Mutational analysis of a minibinder against peptidyl-tRNA hydrolase

The target is peptidyl-tRNA hydrolase, an enzyme that frees tRNA from unfinished peptide chains. The binding site is mainly helical, with nonpolar side chains flanked by charged ones and further contributions from strands and loops.

Target sequence: MNSPSKCYIVIRNDLDMPEGKFGAQIGHGIDAVWKEVLVAGTMVRAANIANEQPKERDIKIQDEISKWVSDGSRKIILKTKSEDELLKIYKKVLSEGCICTKIYDYGFNFFDGLTLTGIVVHPCSEEIKTLKRVRLW

Starting sequence of the 80-residue binder: MEEEEDDDDDDVEYEIIKDYFKHLLRIIKKLGLPKEMLKEAKKLKKEFKKSKDLPGGPEIFLTKIFYFAVELNRHLDKLR

Predicted complex (target, then binder):
């Protein structure tokens, strides 16, 4: 049974971001995904040339991004009430073996300095138990 | 009575990244890549250790490792 690969992005709903700033956070999340993809591909390539075994993490990143693109690059935007809840979700998602990146924004004209606004989970075709109870935006 | 459940996740994240750099350094040495690349990789490892718990540090680090990967690809092209 093959589930479609999905990219989950969890954004803080306690920051009262204007729509444009909210959209920028999603953009930051997708930027992080593609940075991870380039790094993983480079490391697999380098390992192969060196006759070293590529890290399974990097292979998984490549496999899931390919499936995600083929499945239509579905993005699911979830919300959380606070920084503390976001960090709890982040740690639990990591413990499930997912690849997850924190999203920060410098907040020019809106935030009072560097702000943790969300997290992005690298595209994943397996169920992520932690996210089943996290509400949609 | 103390609970340390969240510290285990932080330790795992650090060990994953530490192992990743060990792998990278081994590859750089094995391929005989320029000394500047080896120095930059060691610098990135040191920067990660200093900044991993700072606000914005992980995002800045991802961007720096991304630029390193771009440069690494250029050197890999020359090995053909």
């Amino acid at each position: 049974m093959n589930s479609p690969s999905k990219c989950y992005i969890v954004i803080r709903n306690d920051l009262d971001m204007p729509e444009g700033k909210f959209g920028a956070q999603i953009g930051h999340g997708i930027d992080a995904v593609w940075k991870e993809v380039l790094v993983a591909g480079t490391m697999v390539r380098a390992a192969n040339i060196a006759n070293e075994q590529p890290k399974e993490r990097d292979i998984k990143i490549q496999d899931e991004i390919s499936k995600w693109v083929s499945d239509g690059s579905r993005k699911i935007i979830l919300k959380t009430k606070s920084e503390d809840e976001l960090l709890k979700i982040y740690k639990k998602v990591l413990s499930e073996g997912c690849i997850c990146t924190k999203i920060y924004d410098y907040g020019f004209n809106f935030f009072d300095g560097l702000t943790l606004t969300g997290i992005v989970v690298h595209p994943c075709s397996e169920e992520i138990k932690t996210l089943k109870r996290v509400r949609l935006w | 009575m103390e609970e340390e459940e969240d510290d285990d996740d932080d330790d795992v994240e650090y060990e994953i990244i530490k192992d990743y750099f060990k792998h990278l350094l081994r590859i750089i040495k094995k391929l005989g890549l320029p000394k500047e690349m080896l120095k930059e990789a060691k610098k990135l490892k040191k920067e990660f250790k200093k900044s991993k718990d700072l606000p914005g540090g992980p995002e800045i680090f991802l961007t720096k490792i991304f630029y390193f990967a771009v440069e690494l690809n250029r050197h890999l092209d020359k090995l053909r």

The binder approaches through its first and third helices, which lie against the target helix spanning roughly A32 to A50. All structures and binding effects described here are computed, not measured. Mutations always refer to the binder. Each variant is built on and compared with the parent, the best design up to that point, which is initially the starting sequence.

1. L72K is predicted to impair binding severely. In the third helix, L72 packs against target T42, whereas the lysine finds no stable partner. Binder I27 and L62 also lose some packing, and a new salt bridge from binder E13 to target K102 evidently does not compensate. A charged side chain seems poorly suited to this closely packed part of the site, and the mutation is discarded.

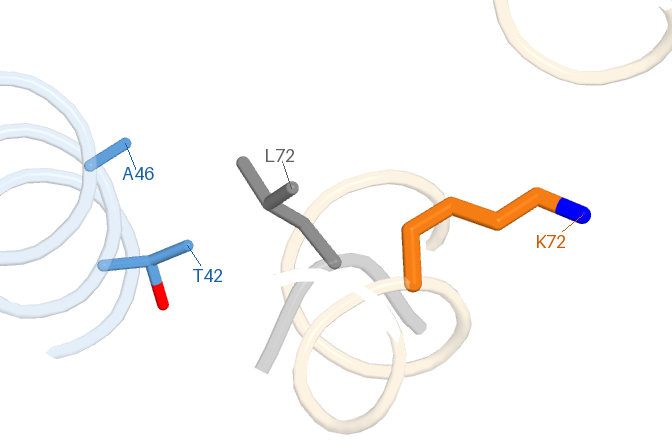
L72K beside target T42 and A46, with the old side chain in gray, the new one in orange and target residues in blue. These views use one predicted model apiece and draw its polar contacts as dashes; the text follows the consensus of the predictions, so the two can differ.

2. Y20L is predicted to be neutral. The tyrosine, in the first helix, packs against target M43 and D58 and hydrogen-bonds to D58. Leucine keeps only the M43 contact. In this background, nonpolar contact with the methionine appears sufficient, but the parent is unchanged.

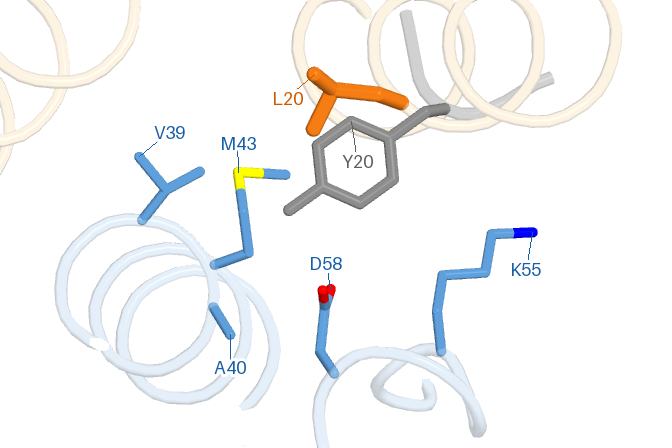
Y20L with target V39, A40, M43, K55 and D58.

3. Y20P+L72P ranks far worse than the parent. The original residues contact target M43, D58 and T42, but the variant cannot be placed on the target with confidence. Proline lacks a backbone amide hydrogen, so introducing it into both interface helices probably disrupts them. The separate effects are unknown, and neither mutation is kept.

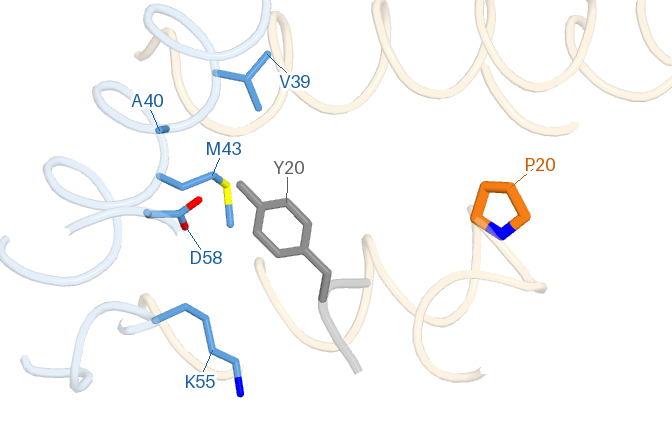
Y20P, with the variant laid onto the parent's pose, near target V39, M43 and D58.

4. D6E leaves predicted binding essentially unchanged. D6, in the acidic N-terminal loop, rests against target K91, while the longer glutamate makes no persistent contact. That peripheral contact therefore seems to contribute little. The parent keeps D6.

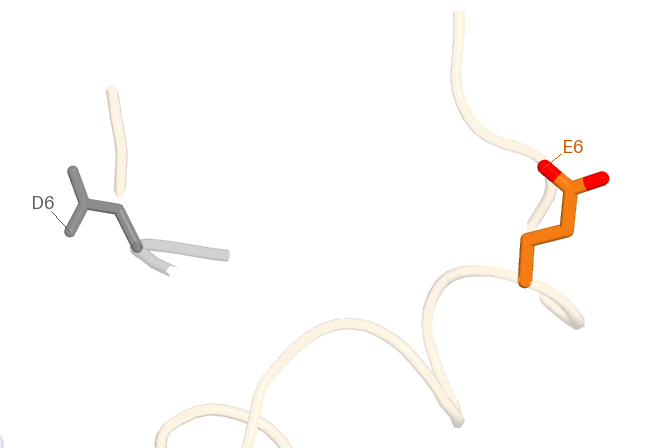
D6E, with the old binder laid onto the new pose and no target residue close enough to be drawn.

5. E59D+I65Y is predicted to weaken binding. Both positions lie in the third helix. E59 packs against target Y104, whereas the shorter aspartate only grazes Y104 and Y106. Tyrosine at 65 still contacts target V39, as isoleucine did. Either lost reach at 59 or added bulk at 65 could be responsible, and the pair is dropped.

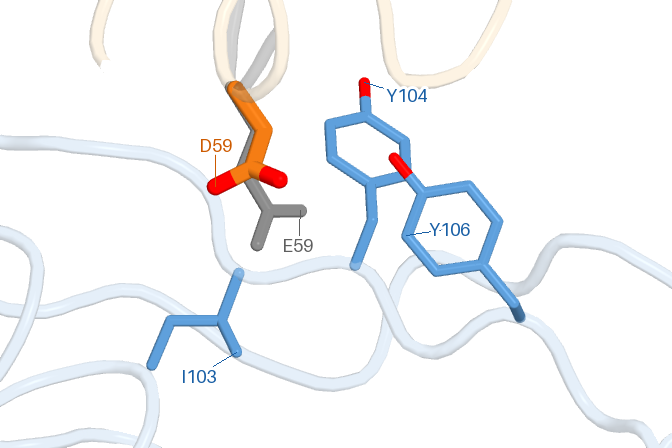
E59D with target I103, Y104 and Y106.

6. I60Q ranks about level with the parent. Neither isoleucine nor glutamine at this third-helix position makes lasting contact with the target, which probably explains why a polar replacement is tolerated. It is not carried forward.

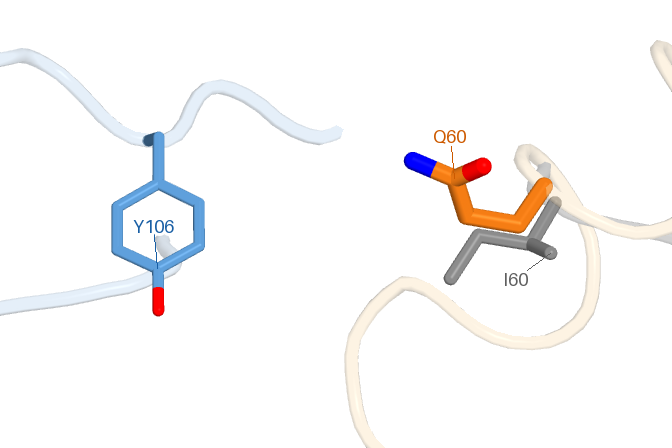
I60Q near target Y106.

7. With K30D+R80Y, the modelled interface deteriorates. K30, in the first helix, packs against target A50 and E52, hydrogen-bonds to the A50 backbone and forms a salt bridge with E52. Aspartate gives these up and places a negative charge beside E52. At the C-terminus, tyrosine reaches target I49, where arginine had no stable contact. Charge repulsion is the likelier cause, although it is not tested alone, and both mutations are discarded.

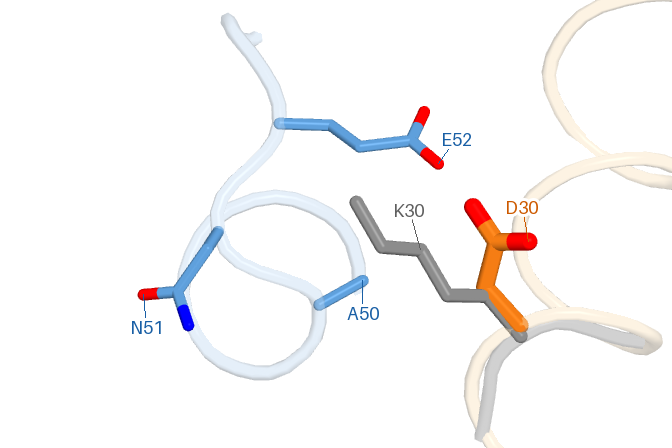
K30D with target A50, N51 and E52.

8. H23N+R80Q is predicted to improve binding. In the first helix, H23 packs against target K55, and asparagine keeps that contact while adding M43. The terminal glutamine settles against target I49, although binder I27 loses its contacts with target A50 and E52. Removing an arginine from the vicinity of target R45 might also ease repulsion. Neither mutation can be credited individually, and the variant becomes the parent.

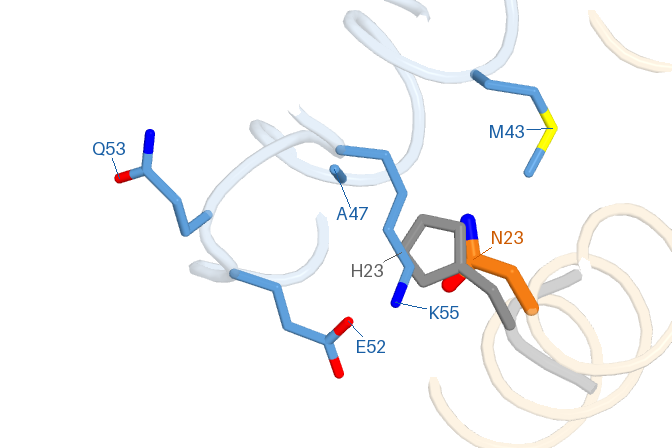
H23N with target M43, A47, E52 and K55.

9. F21L+L62F is predicted to have little effect. Position 21, in the first helix, has no stable target contact before or after. In the third helix, phenylalanine replaces the packing of L62 on target A32, K35 and E36 with packing on K35, E36 and V39. Binder Y20 gains hydrogen bonds to target E36, R57 and D58, while binder N23 and I27 lose contacts. The gains and losses may cancel, and the parent stands.

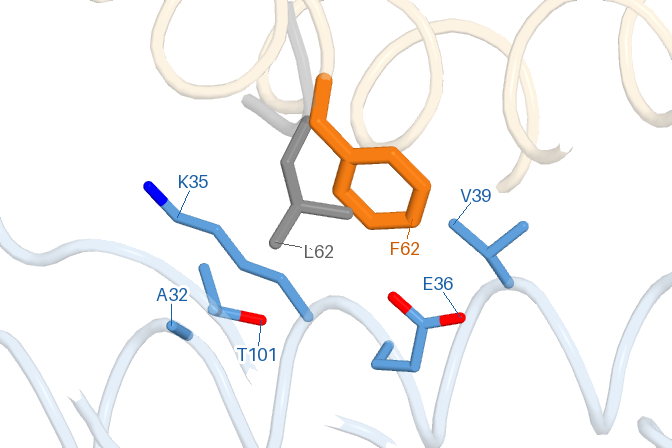
L62F with target A32, K35, E36 and V39.

10. I27R is predicted to be deleterious. I27, in the first helix, lies against target A46 and A47. Arginine keeps these contacts and adds a salt bridge to target E52, while binder N23 loses its contact with target M43. The alanine surface probably suits a compact hydrophobic residue, and binder R26 and K30 already supply positive charge near E52. Isoleucine is retained.

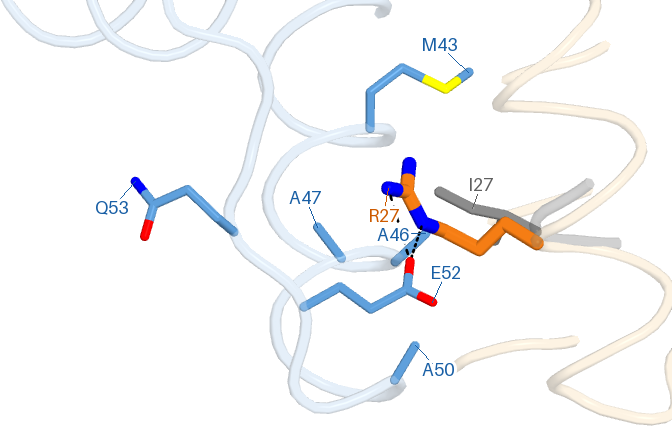
I27R with target A46, A47, A50 and E52.

11. I65L is predicted to strengthen binding. Both isomers pack against target V39, so the visible differences lie elsewhere. Binder Y20 gains hydrogen bonds to target E36, R57 and D58, while binder N23 and L24 leave target M43 and binder L62 leaves target A32. The same hydrogen bonds brought no net gain in variant 9, so they may not be the whole explanation. Leucine's different branching and greater helix propensity could also help. The new parent carries H23N+I65L+R80Q.

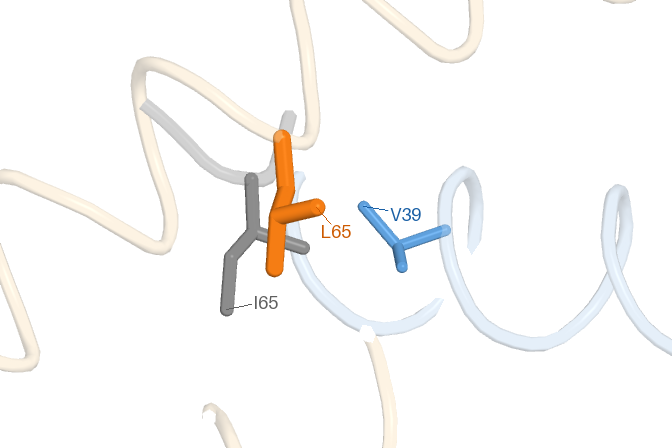
I65L with target V39.

12. I16V ranks much the same as the parent. This first-helix residue packs against target R57, and valine preserves the contact despite being a carbon smaller. The extra methyl group appears dispensable, but the mutation is not adopted.

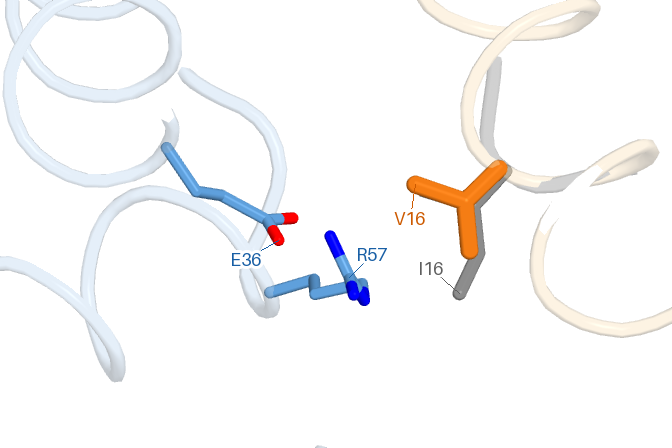
I16V with target E36 and R57.

13. E2T+E13D is predicted to be neutral. Position 2, in the N-terminal loop, has no lasting target contact in either form. In the first helix, aspartate preserves the hydrogen bond from E13 to target Y90 but loses the packing on Y90 and T101. New contacts from binder E59 and I60 to target K102 and Y106, respectively, may offset this. The parent remains in place.

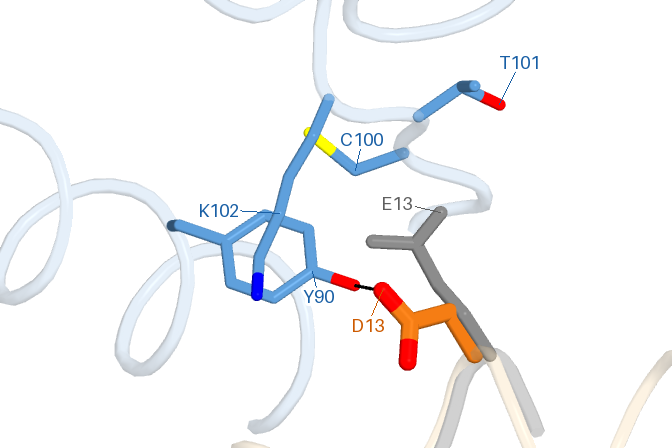
E13D with target Y90, C100, T101 and K102.

14. Y20F+L62I is predicted to impair binding. Phenylalanine still packs against target V39 and M43 but lacks the hydroxyl group, and the hydrogen bonds to E36, R57 and D58 disappear. Isoleucine at 62 keeps contact with target K35 and E36, yet binder T63, L65 and A69 all lose packing. Because Y20L was tolerated earlier, either the hydroxyl matters more in this parent or β-branching at 62 unsettles the third helix. Neither mutation is kept.

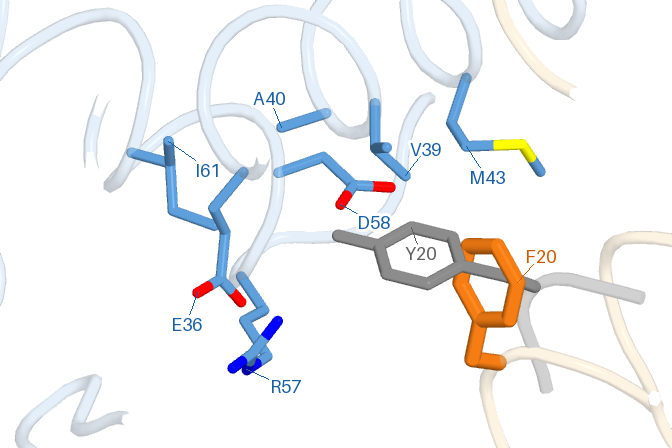
Y20F with target E36, V39, M43, R57 and D58.

15. With D7Q+D77E, the modelled interface neither improves nor deteriorates appreciably. D7, in the N-terminal loop, only brushes target K91, and glutamine has no stable contact. Late in the third helix, glutamate maintains the salt bridge from D77 to target R45, although the backbone hydrogen bond between binder N73 and R45 is lost. Either acid appears to serve, and the parent is retained.

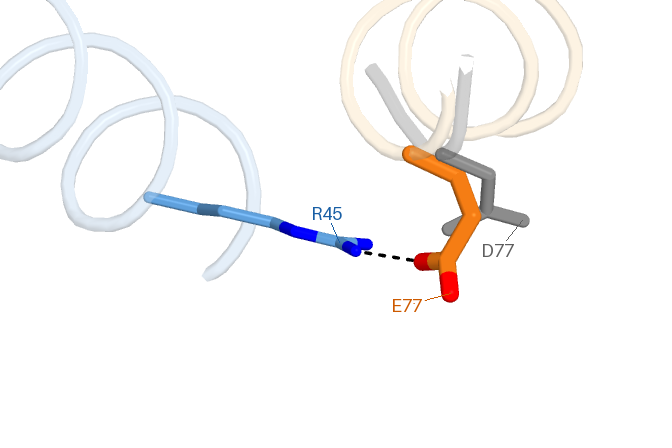
D77E with target R45.

16. I60L+L65F is predicted to be strongly deleterious. Position 60 remains without a stable contact, and phenylalanine at 65 still meets target V39. However, binder Y20 loses its packing on V39 and its hydrogen bond to target E36, and binder V12 leaves target L94, while some packing is gained elsewhere. Since position 60 tolerated glutamine and variant 5 also placed a ring at 65, crowding around V39 is the more plausible cause. The pair is discarded.

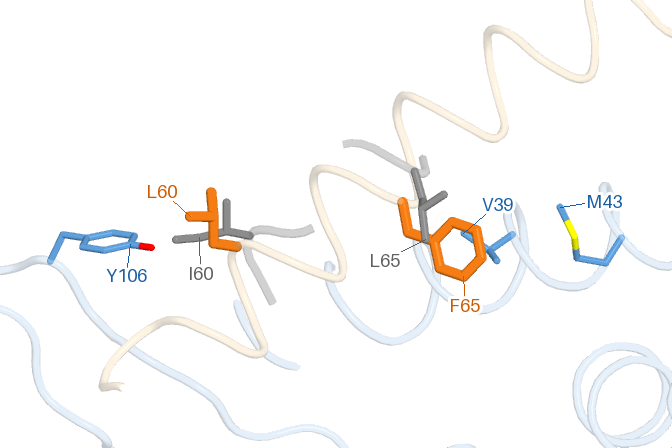
L65F and I60L with target V39, M43 and Y106.

17. F66W+Q80D ranks alongside the parent. In the third helix, tryptophan packs against target K35 and L38 as phenylalanine did, suggesting room for a larger ring. The terminal aspartate exchanges packing on target I49 for a salt bridge with R45. Opposing effects cannot be excluded, and neither mutation is carried forward.

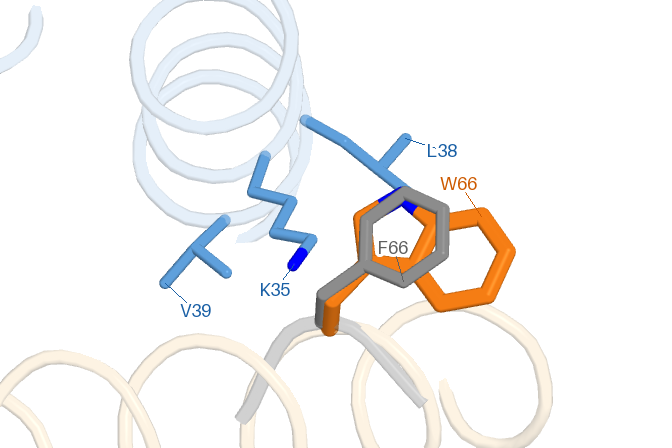
F66W with target K35, L38 and V39.

18. A69V makes little difference to predicted binding. Both residues contact target L38, V39 and T42 from the middle of the third helix, and binder Y20 loses its hydrogen bond to target D58 in the variant. The position seems to accept slightly more bulk without profiting from it, so alanine stays.

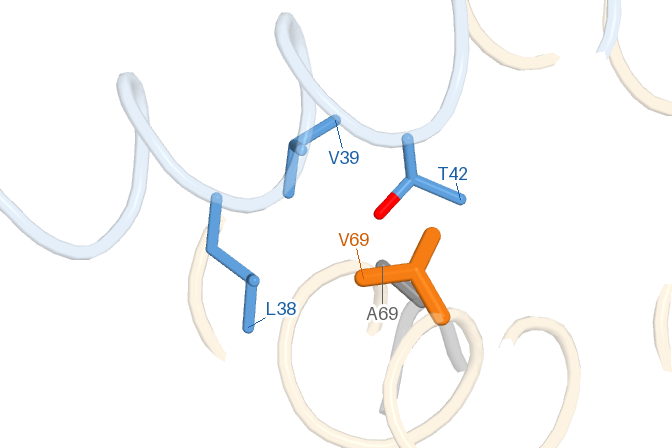
A69V with target L38, V39 and T42.

19. L31I is predicted to weaken binding. L31, near the end of the first helix, packs against target I49 and A50, and isoleucine additionally reaches A46. Binder L24 and L62 also gain packing, but binder Y20 loses its hydrogen bonds to target E36, R57 and D58. The β-branched side chain may shift how the helix sits, at a cost that outweighs the added contacts. The mutation is not kept.

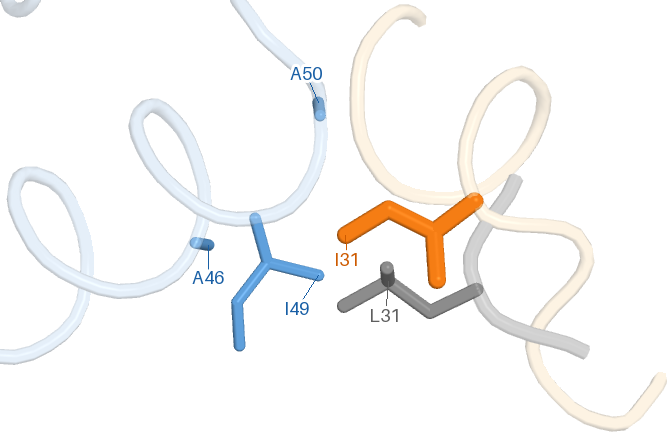
L31I with target A46, I49 and A50.

The best design overall is variant 11, which carries H23N+I65L+R80Q. It ranks better than the starting design, and its interface is predicted with confidence.

Final sequence: MEEEEDDDDDDVEYEIIKDYFKNLLRIIKKLGLPKEMLKEAKKLKKEFKKSKDLPGGPEIFLTKLFYFAVELNRHLDKLQ

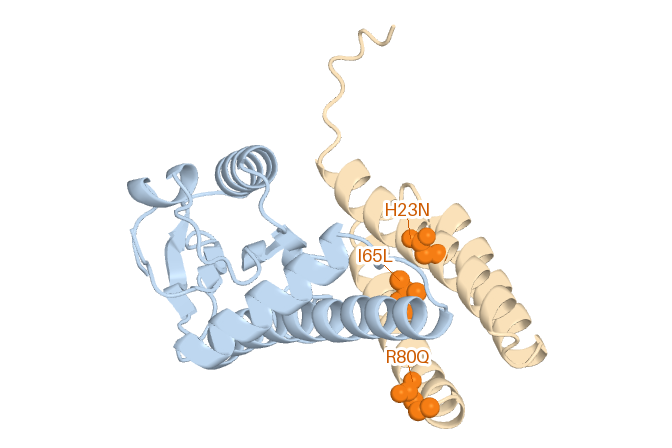
The final complex, with the target in pale blue, the binder in pale orange and side chains that differ from the start as orange spheres.

The predictions favor a binder that covers the target helix from L38 to A50 with closely fitting nonpolar side chains. Binder L72 meets target T42, I27 meets A46 and A47, and L31 meets I49 and A50. Against target V39, leucine at binder position 65 is preferred to isoleucine, and both variants with an aromatic residue there rank worse. Binder positions 62, 66 and 69 complete the surface and appear more tolerant of added bulk.

Around this core, the favored design matches the target's polar groups. Binder Y20 packs on target V39 and M43 while hydrogen-bonding to E36, R57 and D58, though its importance may depend on the background. Binder R26 and K30 pair with target E52, N73 hydrogen-bonds to T42 and R45, and an acid at 77 pairs with R45. The neutral amides N23 and Q80 are favored as a pair, whereas the changes tried in the N-terminal loop offer no predicted gain.

The predictions argue against positive charge at binder positions 27 and 72, negative charge beside target E52, proline in the interface helices, and β-branching at position 31 and possibly 62. An added contact or salt bridge does not by itself signal a better design, since several variants gain one and still rank worse.